The binder covers a largely hydrophobic surface on the helices of FliE, a protein of the bacterial flagellar hook-basal body complex. Leucines, isoleucines and aromatic rings line this surface, with charged side chains among them.

The target sequence: MRINAMTREQVLPPSRLGTENAGESQGFAGILKDALLSVDGLQKEADKLTEAFISGASVEIHDVMLAAEKARLALDLTVSIRNKLVEAYQEIMRMQI

The starting minibinder, with 87 residues and four helices: SRKEKIAKKLGVEIIDKVINLLKAANGGDEEEAIEEAKEIKEKLEKGKNLKEFLEVLKDLEEALEDVDPEAAKILKEIIEVIEEEIQ

Co-folded model of the target and the binder:
């Protein structure tokens, strides 16, 4: 019986937004950092699947659309964070302390 | 204080965007991450201490330095102001 799963030391690694390093993702900070660092990878994956679909490879349109949606939401996260930070900064500056 | 309120609102809004991204990534493996994010959101909404929020904001700043350096600079200034409020 050489089942490494029997030792239970390897907790099921979380599959997080295309990151390959899951050993550091603890709580919100880790989740957020992984999400932001994965944005470029999600864009590349969507481009890769789109090119494969156009070239006639065995790629379903559903997979292309899902990858594109992930990439768009990841970009929206980045843009939204910047907008929220500017808004919060302006509100703090209005408080004058 | 109002600075604490601003920090909490910022954290909650960012968490909502992360949850939406995780839901779109839905491969079955993201459910635990979504639950973790929801728990953090609930803690922030209940007004847990500001120091915990600042740690999250500092980690966000580090992540942003590679992604959007201008946003990271703005966040650094926000963090400094909030830290002065805590004393």
């Amino acid at each position: 019986m050489r089942i490494n799963a029997m030792t239970r030391e390897q907790v099921l690694p979380p599959s997080r937004l295309g990151t390959e390093n899951a050993g550091e993702s603890q709580g919100f900070a880790g989740i957020l950092k992984d999400a932001l660092l994965s944005v470029d990878g999600l864009q590349k994956e969507a481009d890769k699947l789109t090119e494969a679909f156009i070239s006639g490879a065995s790629v379903e349109i559903h997979d292309v659309m899902l990858a594109a949606e992930k990439a768009r939401l990841a970009l929206d996260l980045t843009v939204s964070i910047r907008n929220k930070l500017v808004e919060a900064y302006q509100e703090i500056m209005r408080m004058q302390i | 204080s109002r600075k604490e309120k601003i920090a909490k609102k910022l954290g909650v809004e960012i968490i909502d965007k992360v949850i939406n991204l995780l839901k779109a990534a839905n491969g079955g493996d993201e459910e635990e991450a979504i639950e973790e994010a929801k728990e953090i959101k609930e803690k922030l909404e209940k007004g847990k201490n500001l120091k915990e929020f600042l740690e999250v904001l500092k980690d966000l700043e580090e992540a942003l330095e590679d992604v959007d350096p201008e946003a990271a600079k703005i966040l650094k200034e926000i963090i400094e102001v909030i830290e002065e409020e805590i004393q």

All structures and binding effects here are computed, and would take experiments to confirm. We compare each mutant with the reference, the best design so far.

## Position 21

Binder Leu21, in helix 1, rests against FliE's Ala35, Ala74 and Leu77. Is Leu21Ile predicted to strengthen or weaken binding?

Neither; predicted binding stays about the same. Isoleucine trades target Ala74 for Val39, apparently an even exchange, and the start remains the reference.

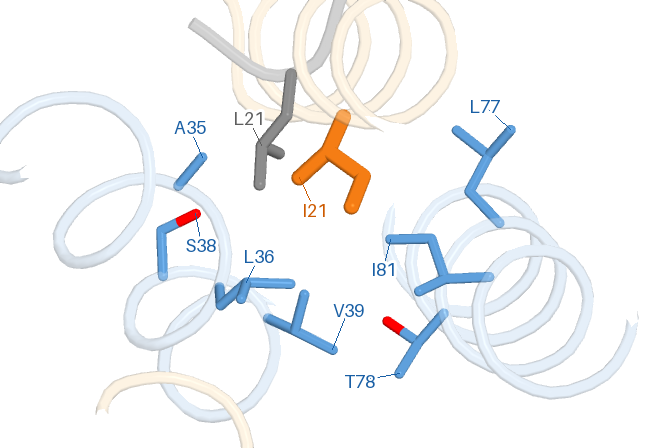
Leu21Ile, with the old side chain gray, the new one orange, and target residues including Ala35, Val39 and Leu77 blue. In every panel, a dashed line is a polar contact in that particular model; the description keeps to bonds found in a majority of the models.

## Position 2

Binder Arg2 leans on FliE's Met95. True or false: Arg2Tyr would outperform the reference.

False, the two are predicted to tie. Tyrosine keeps that contact and hydrogen-bonds to target Glu91, but binder Ile6 loses touch with Met95, perhaps cancelling the benefit.

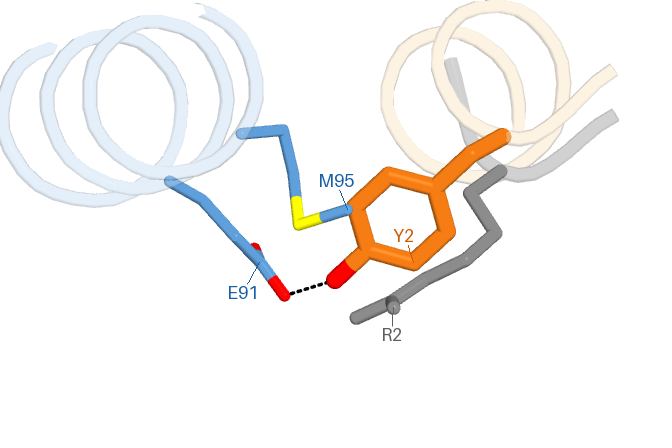
Arg2Tyr beside target Glu91 and Met95.

## Positions 30 and 60

Binder Glu30 has no lasting contact with FliE, while Leu60, in helix 3, meets target Leu32. Compare Glu30Gln + Leu60Phe with the reference: which binds more tightly?

Neither; they look equivalent in the prediction. The ring also reaches target Ile81, and binder Lys17 gains a hydrogen bond to target Ser80. There seems to be room for bulk here, but little reward.

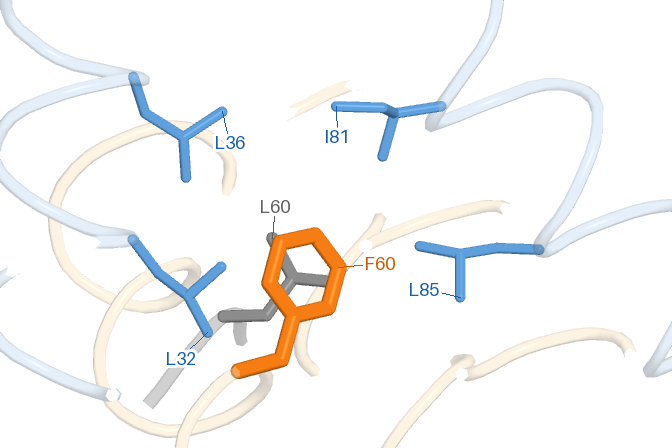
Leu60Phe among target Leu32, Leu36, Ile81 and Leu85.

## Position 75

In helix 4, binder Leu75 lies against FliE's Leu85. What's the likely effect of Leu75Phe?

A predicted loss in binding, so leucine stays. Phenylalanine touches the same residue, and contacts alone don't explain the drop. Possibly the rigid ring fits this space less well.

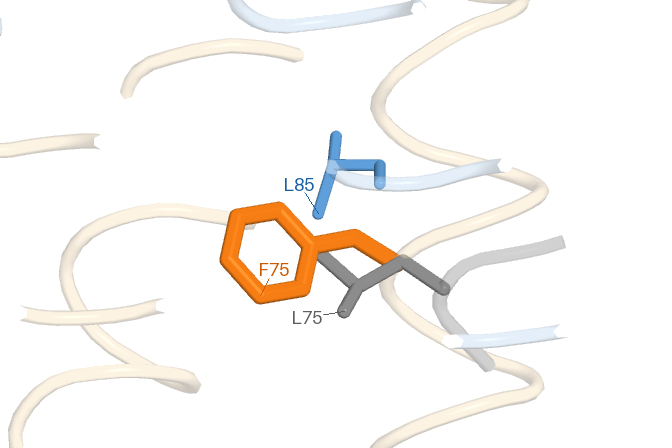
Leu75Phe next to target Leu85.

## Positions 67 and 81

Binder Val67 touches FliE's Leu36, and binder Val81 touches its Ile92. Is Val67Ile + Val81Lys an upgrade or a downgrade?

Neither; it is computed to be a sideways move. Isoleucine adds target Leu37 and lysine adds target Met93. Both old contacts survive, with lysine's hydrocarbon stem probably standing in for valine.

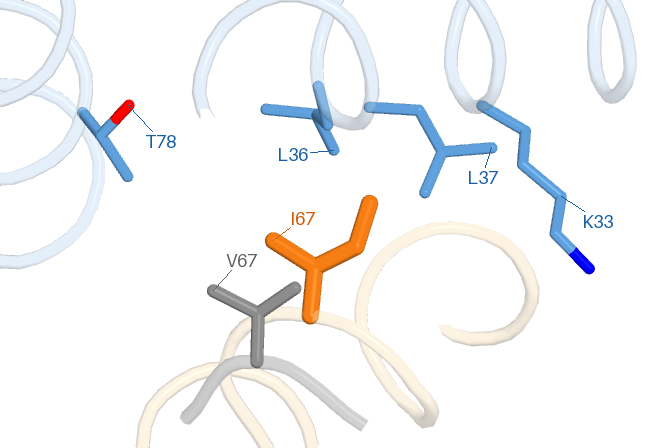
Val67Ile near target Lys33, Leu36 and Leu37.

## Positions 17 and 24

Binder Lys17 lies along FliE's Leu77 and Ser80, while binder Ala24 only grazes its Lys70 and Leu73. Does Lys17Thr + Ala24Asn hurt binding?

No, predicted binding is essentially unchanged. Threonine keeps only Leu77, and asparagine settles against Leu73. Binder Lys9 gains a salt bridge to target Glu91, whereas binder Glu13 loses its bridge to target Lys84 and sits near FliE's like-charged Glu87. The gains and losses may balance.

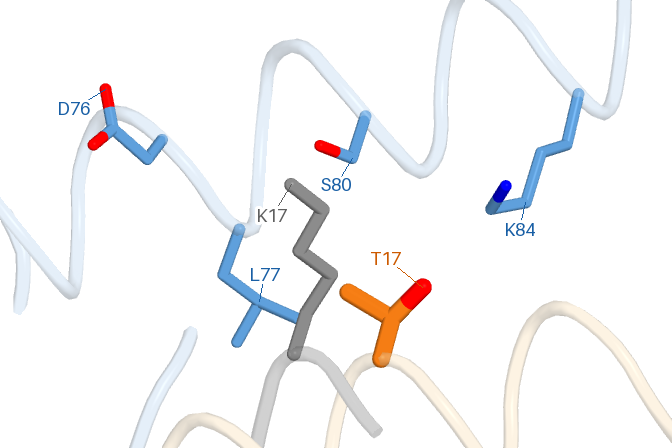
Lys17Thr with target Leu77, Ser80 and Lys84.

## Positions 14 and 70

Binder Ile14 presses on FliE's Ile81, and binder Glu70 forms a salt bridge with its Arg82. Is Ile14Gln + Glu70Ile predicted to strengthen or weaken binding?

It is predicted to weaken it greatly. No reliable bound arrangement emerges, so we cannot read new contacts. Making a hydrophobic contact polar and removing a charge pair could each be costly, and this mutant cannot separate them.

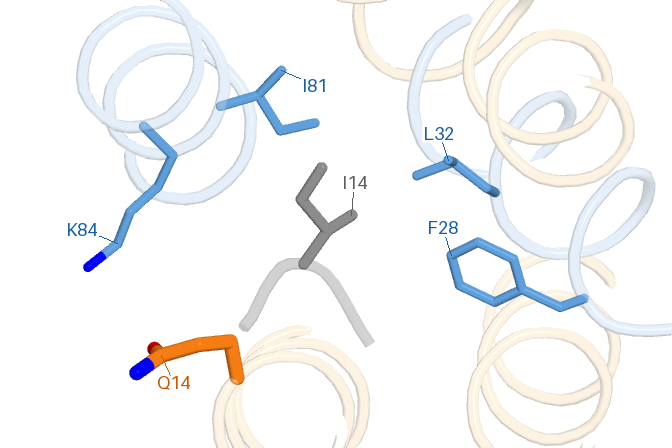
Ile14Gln, laid onto the reference's pose, near target Phe28, Leu32 and Ile81.

## Position 62

Binder Glu62, in helix 3, pairs its charge with FliE's Lys33. True or false: Glu62Lys would bind better than the reference.

False, the prediction is a tie. The salt bridge goes and lysine finds no steady partner, suggesting that this pair contributes little, as is common for charges exposed to water.

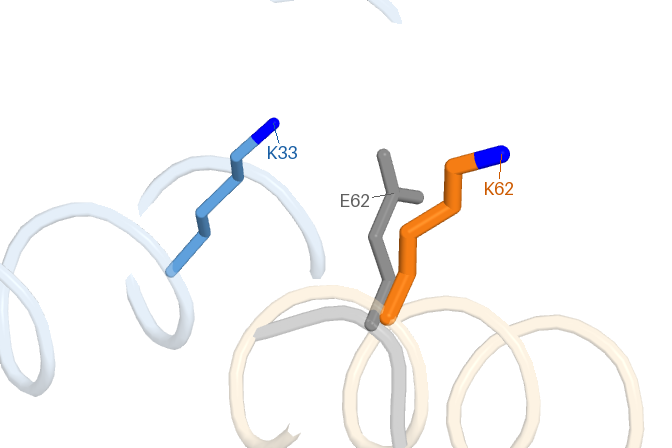
Glu62Lys beside target Lys33.

## Positions 14 and 81

Binder Ile14 and Val81 meet FliE's Ile81 and Ile92, respectively. Which binds more tightly, Ile14Met + Val81Ile or the reference?

Neither; their modelled binding looks equivalent. Both contacts persist, and methionine also reaches target Lys84. Keeping both side chains hydrophobic is plausibly why the swaps are tolerated.

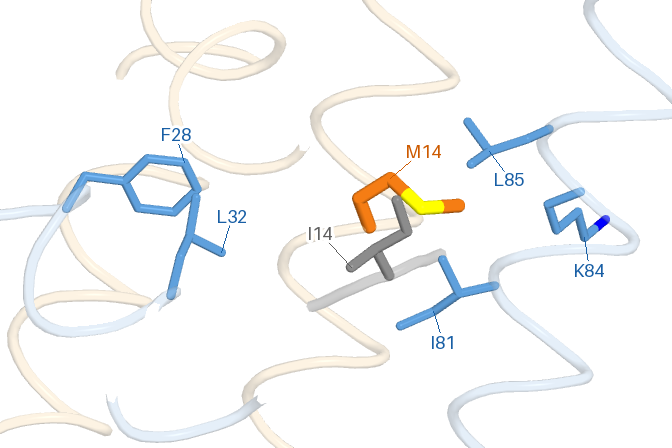
Ile14Met among target Ile81, Lys84 and Leu85.

## Position 24

Binder Ala24, in helix 1, scarcely reaches FliE's Lys70 and Leu73. What's the likely effect of Ala24Leu?

A predicted gain in binding, and this mutant becomes the reference. Leucine nestles against target Leu73 and Ala74, probably covering nonpolar surface that alanine leaves open. Asparagine brings no net gain when paired with Lys17Thr, hinting that hydrophobicity matters along with reach.

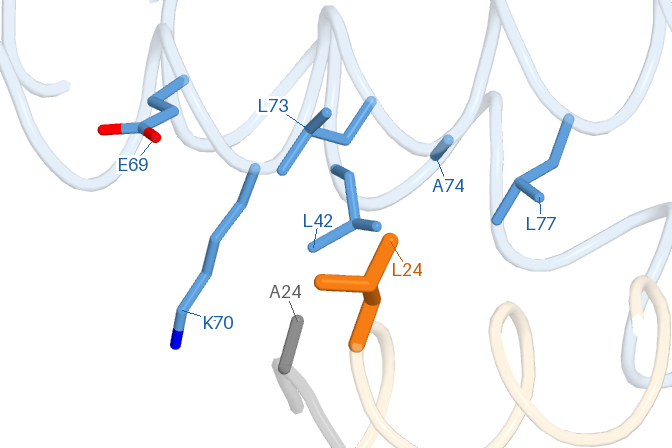
Ala24Leu with target Lys70, Leu73 and Ala74.

## Position 3

In the new reference, binder Lys3 touches FliE's Ile92 and Met95. Is Lys3Leu an upgrade or a downgrade?

A predicted upgrade, and we carry it forward. Leucine keeps only Ile92, binder Ile6 loses target Met95, and binder Glu77 loses its hydrogen bond to target Tyr89. These losses don't explain a gain, though an uncharged side chain may suit Ile92 better.

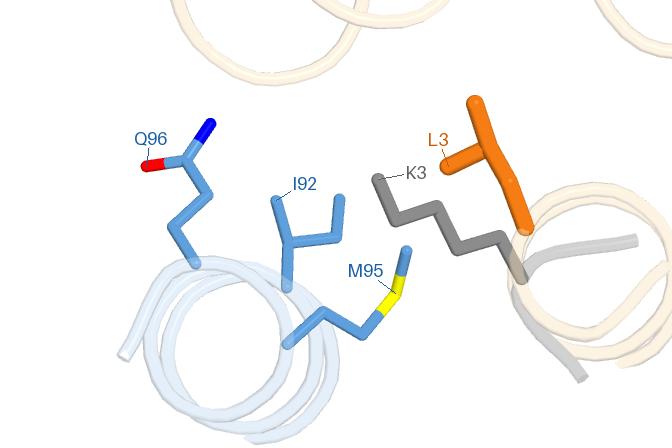
Lys3Leu near target Ile92, Met95 and Gln96.

## Position 78

Binder Ile78, in helix 4, sits among FliE's Leu85, Ala88, Tyr89 and Ile92. Does Ile78Ala hurt binding?

Yes, it hurts predicted binding badly, so isoleucine stays. Alanine merely brushes Tyr89 and Ile92. Although binder Ile82 now reaches target Ile92, the short methyl group probably leaves a hollow in this hydrophobic cluster.

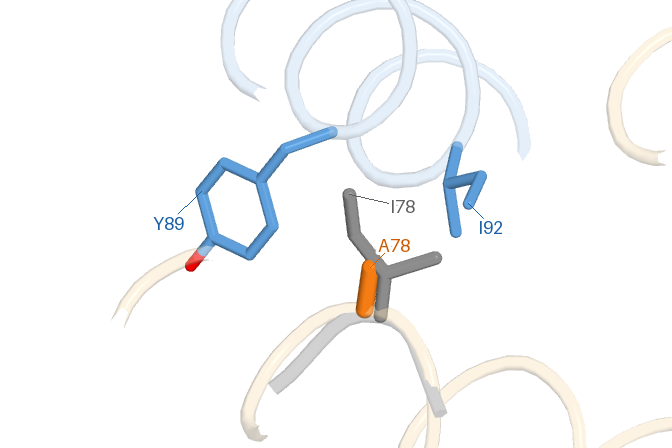
Ile78Ala by target Tyr89 and Ile92, with the old binder laid onto the new pose.

## Positions 21 and 60

Binder Leu21 now contacts FliE's Ala35, Val39, Ala74 and Leu77, and binder Leu60 contacts its Leu32. Is Leu21Ile + Leu60Ile predicted to strengthen or weaken binding?

It is predicted to strengthen it, and both swaps join the reference. Ile21 gives up Ala74, Ile60 keeps Leu32, and binder Lys17 picks up target Lys84. The contacts offer no clear reason, though the altered branching may improve the fit. Leu21Ile alone is neutral in the starting design, but the background has changed, so neither swap can claim the credit.

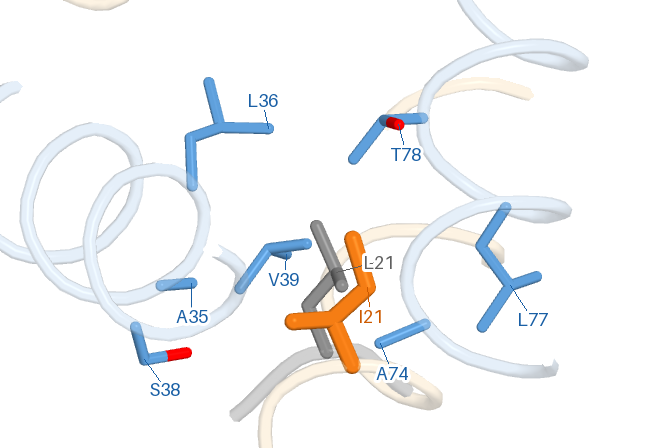
Leu21Ile among target Ala35, Val39, Ala74 and Leu77.

## Position 25

Binder Ala25, in helix 1, just skims FliE's Ser38 and Leu42. True or false: Ala25Gln would outperform the reference.

False, they are expected to tie. Glutamine hydrogen-bonds to Ser38, and binder Asn26 to target Lys70. Such bonds may do little more than replace those made with water.

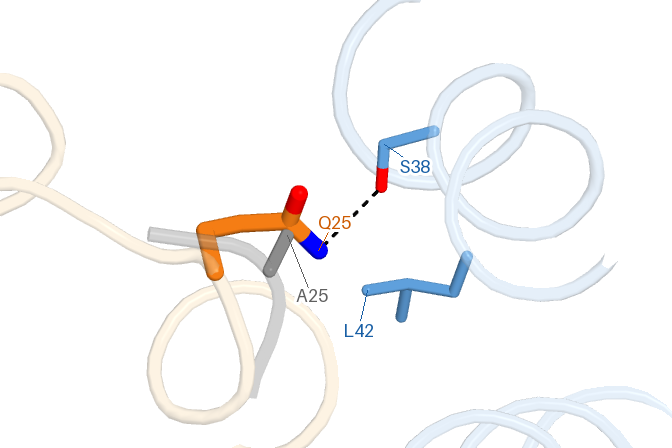
Ala25Gln beside target Ser38 and Leu42.

## Position 20

Binder Asn20, also in helix 1, rests on FliE's Leu77. Compare Asn20Ile with the reference: which binds more tightly?

Neither; they look equivalent as modelled. Isoleucine meets the same leucine and nothing new, so perhaps it buries too little extra surface to matter.

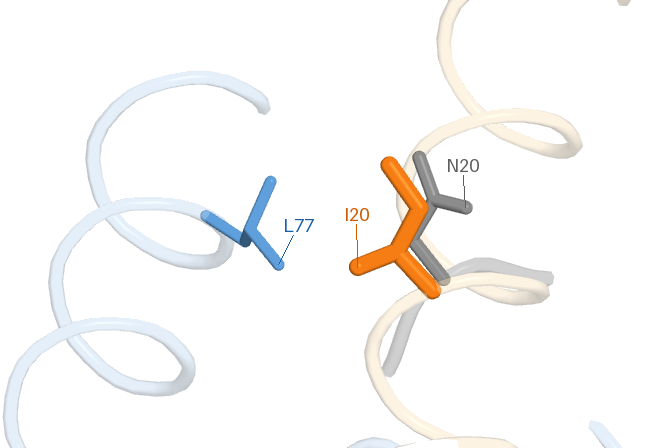
Asn20Ile next to target Leu77.

## Positions 68 and 74

Binder Asp68, in a loop, makes a salt bridge with FliE's Arg82, while Ile74 in helix 4 lies against target Leu85 and Tyr89. What's the likely effect of Asp68Gln + Ile74Ser?

A large predicted loss in binding, with no trustworthy complex to inspect. Glutamine removes the charge and serine removes hydrophobic bulk, and either or both could be responsible.

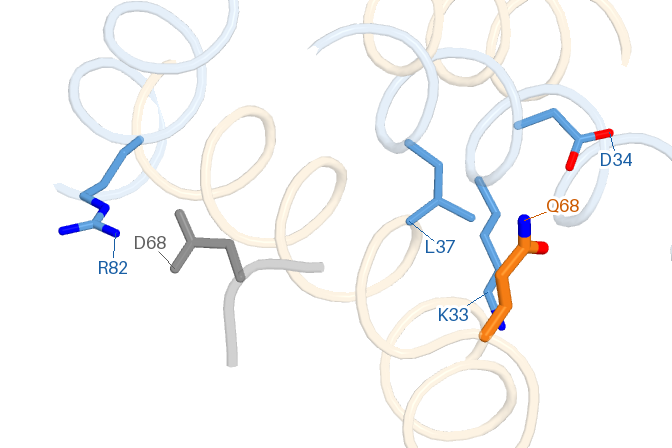
Asp68Gln, laid onto the reference's pose, near target Lys33, Leu37 and Arg82.

## What does FliE want from a binder?

The best design overall carries Lys3Leu + Leu21Ile + Ala24Leu + Leu60Ile and is predicted to bind far better than the start.

Its sequence: SRLEKIAKKLGVEIIDKVINILKLANGGDEEEAIEEAKEIKEKLEKGKNLKEFLEVLKDIEEALEDVDPEAAKILKEIIEVIEEEIQ

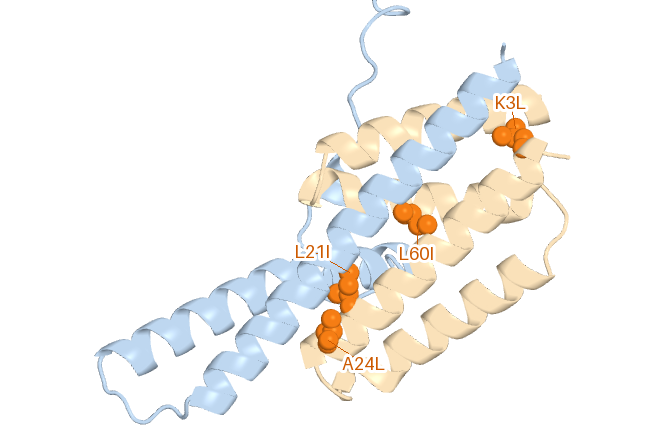
The whole final complex, with FliE pale blue, the binder pale orange, and side chains that differ from the start as orange spheres.

The predictions favor a broad hydrophobic face of well-fitted aliphatic side chains. On binder helix 1, that means leucine at 3 against target Ile92, leucine at 24 against target Leu73 and Ala74, and a nonpolar residue at 14 against target Ile81. Isoleucines at binder positions 21 and 60 are favored as a pair. On helix 4, position 78 needs bulk like isoleucine's to meet target Tyr89 and Ile92, while 75 prefers leucine to phenylalanine.

They argue against shrinking binder Ile78, and against making position 14 or 74 polar while removing an acidic partner of target Arg82. Extra hydrogen bonds from binder positions 2 and 25 bring no predicted benefit. What the predictions favor is keeping the acids near Arg82 and covering FliE's nonpolar surface with side chains that fit it.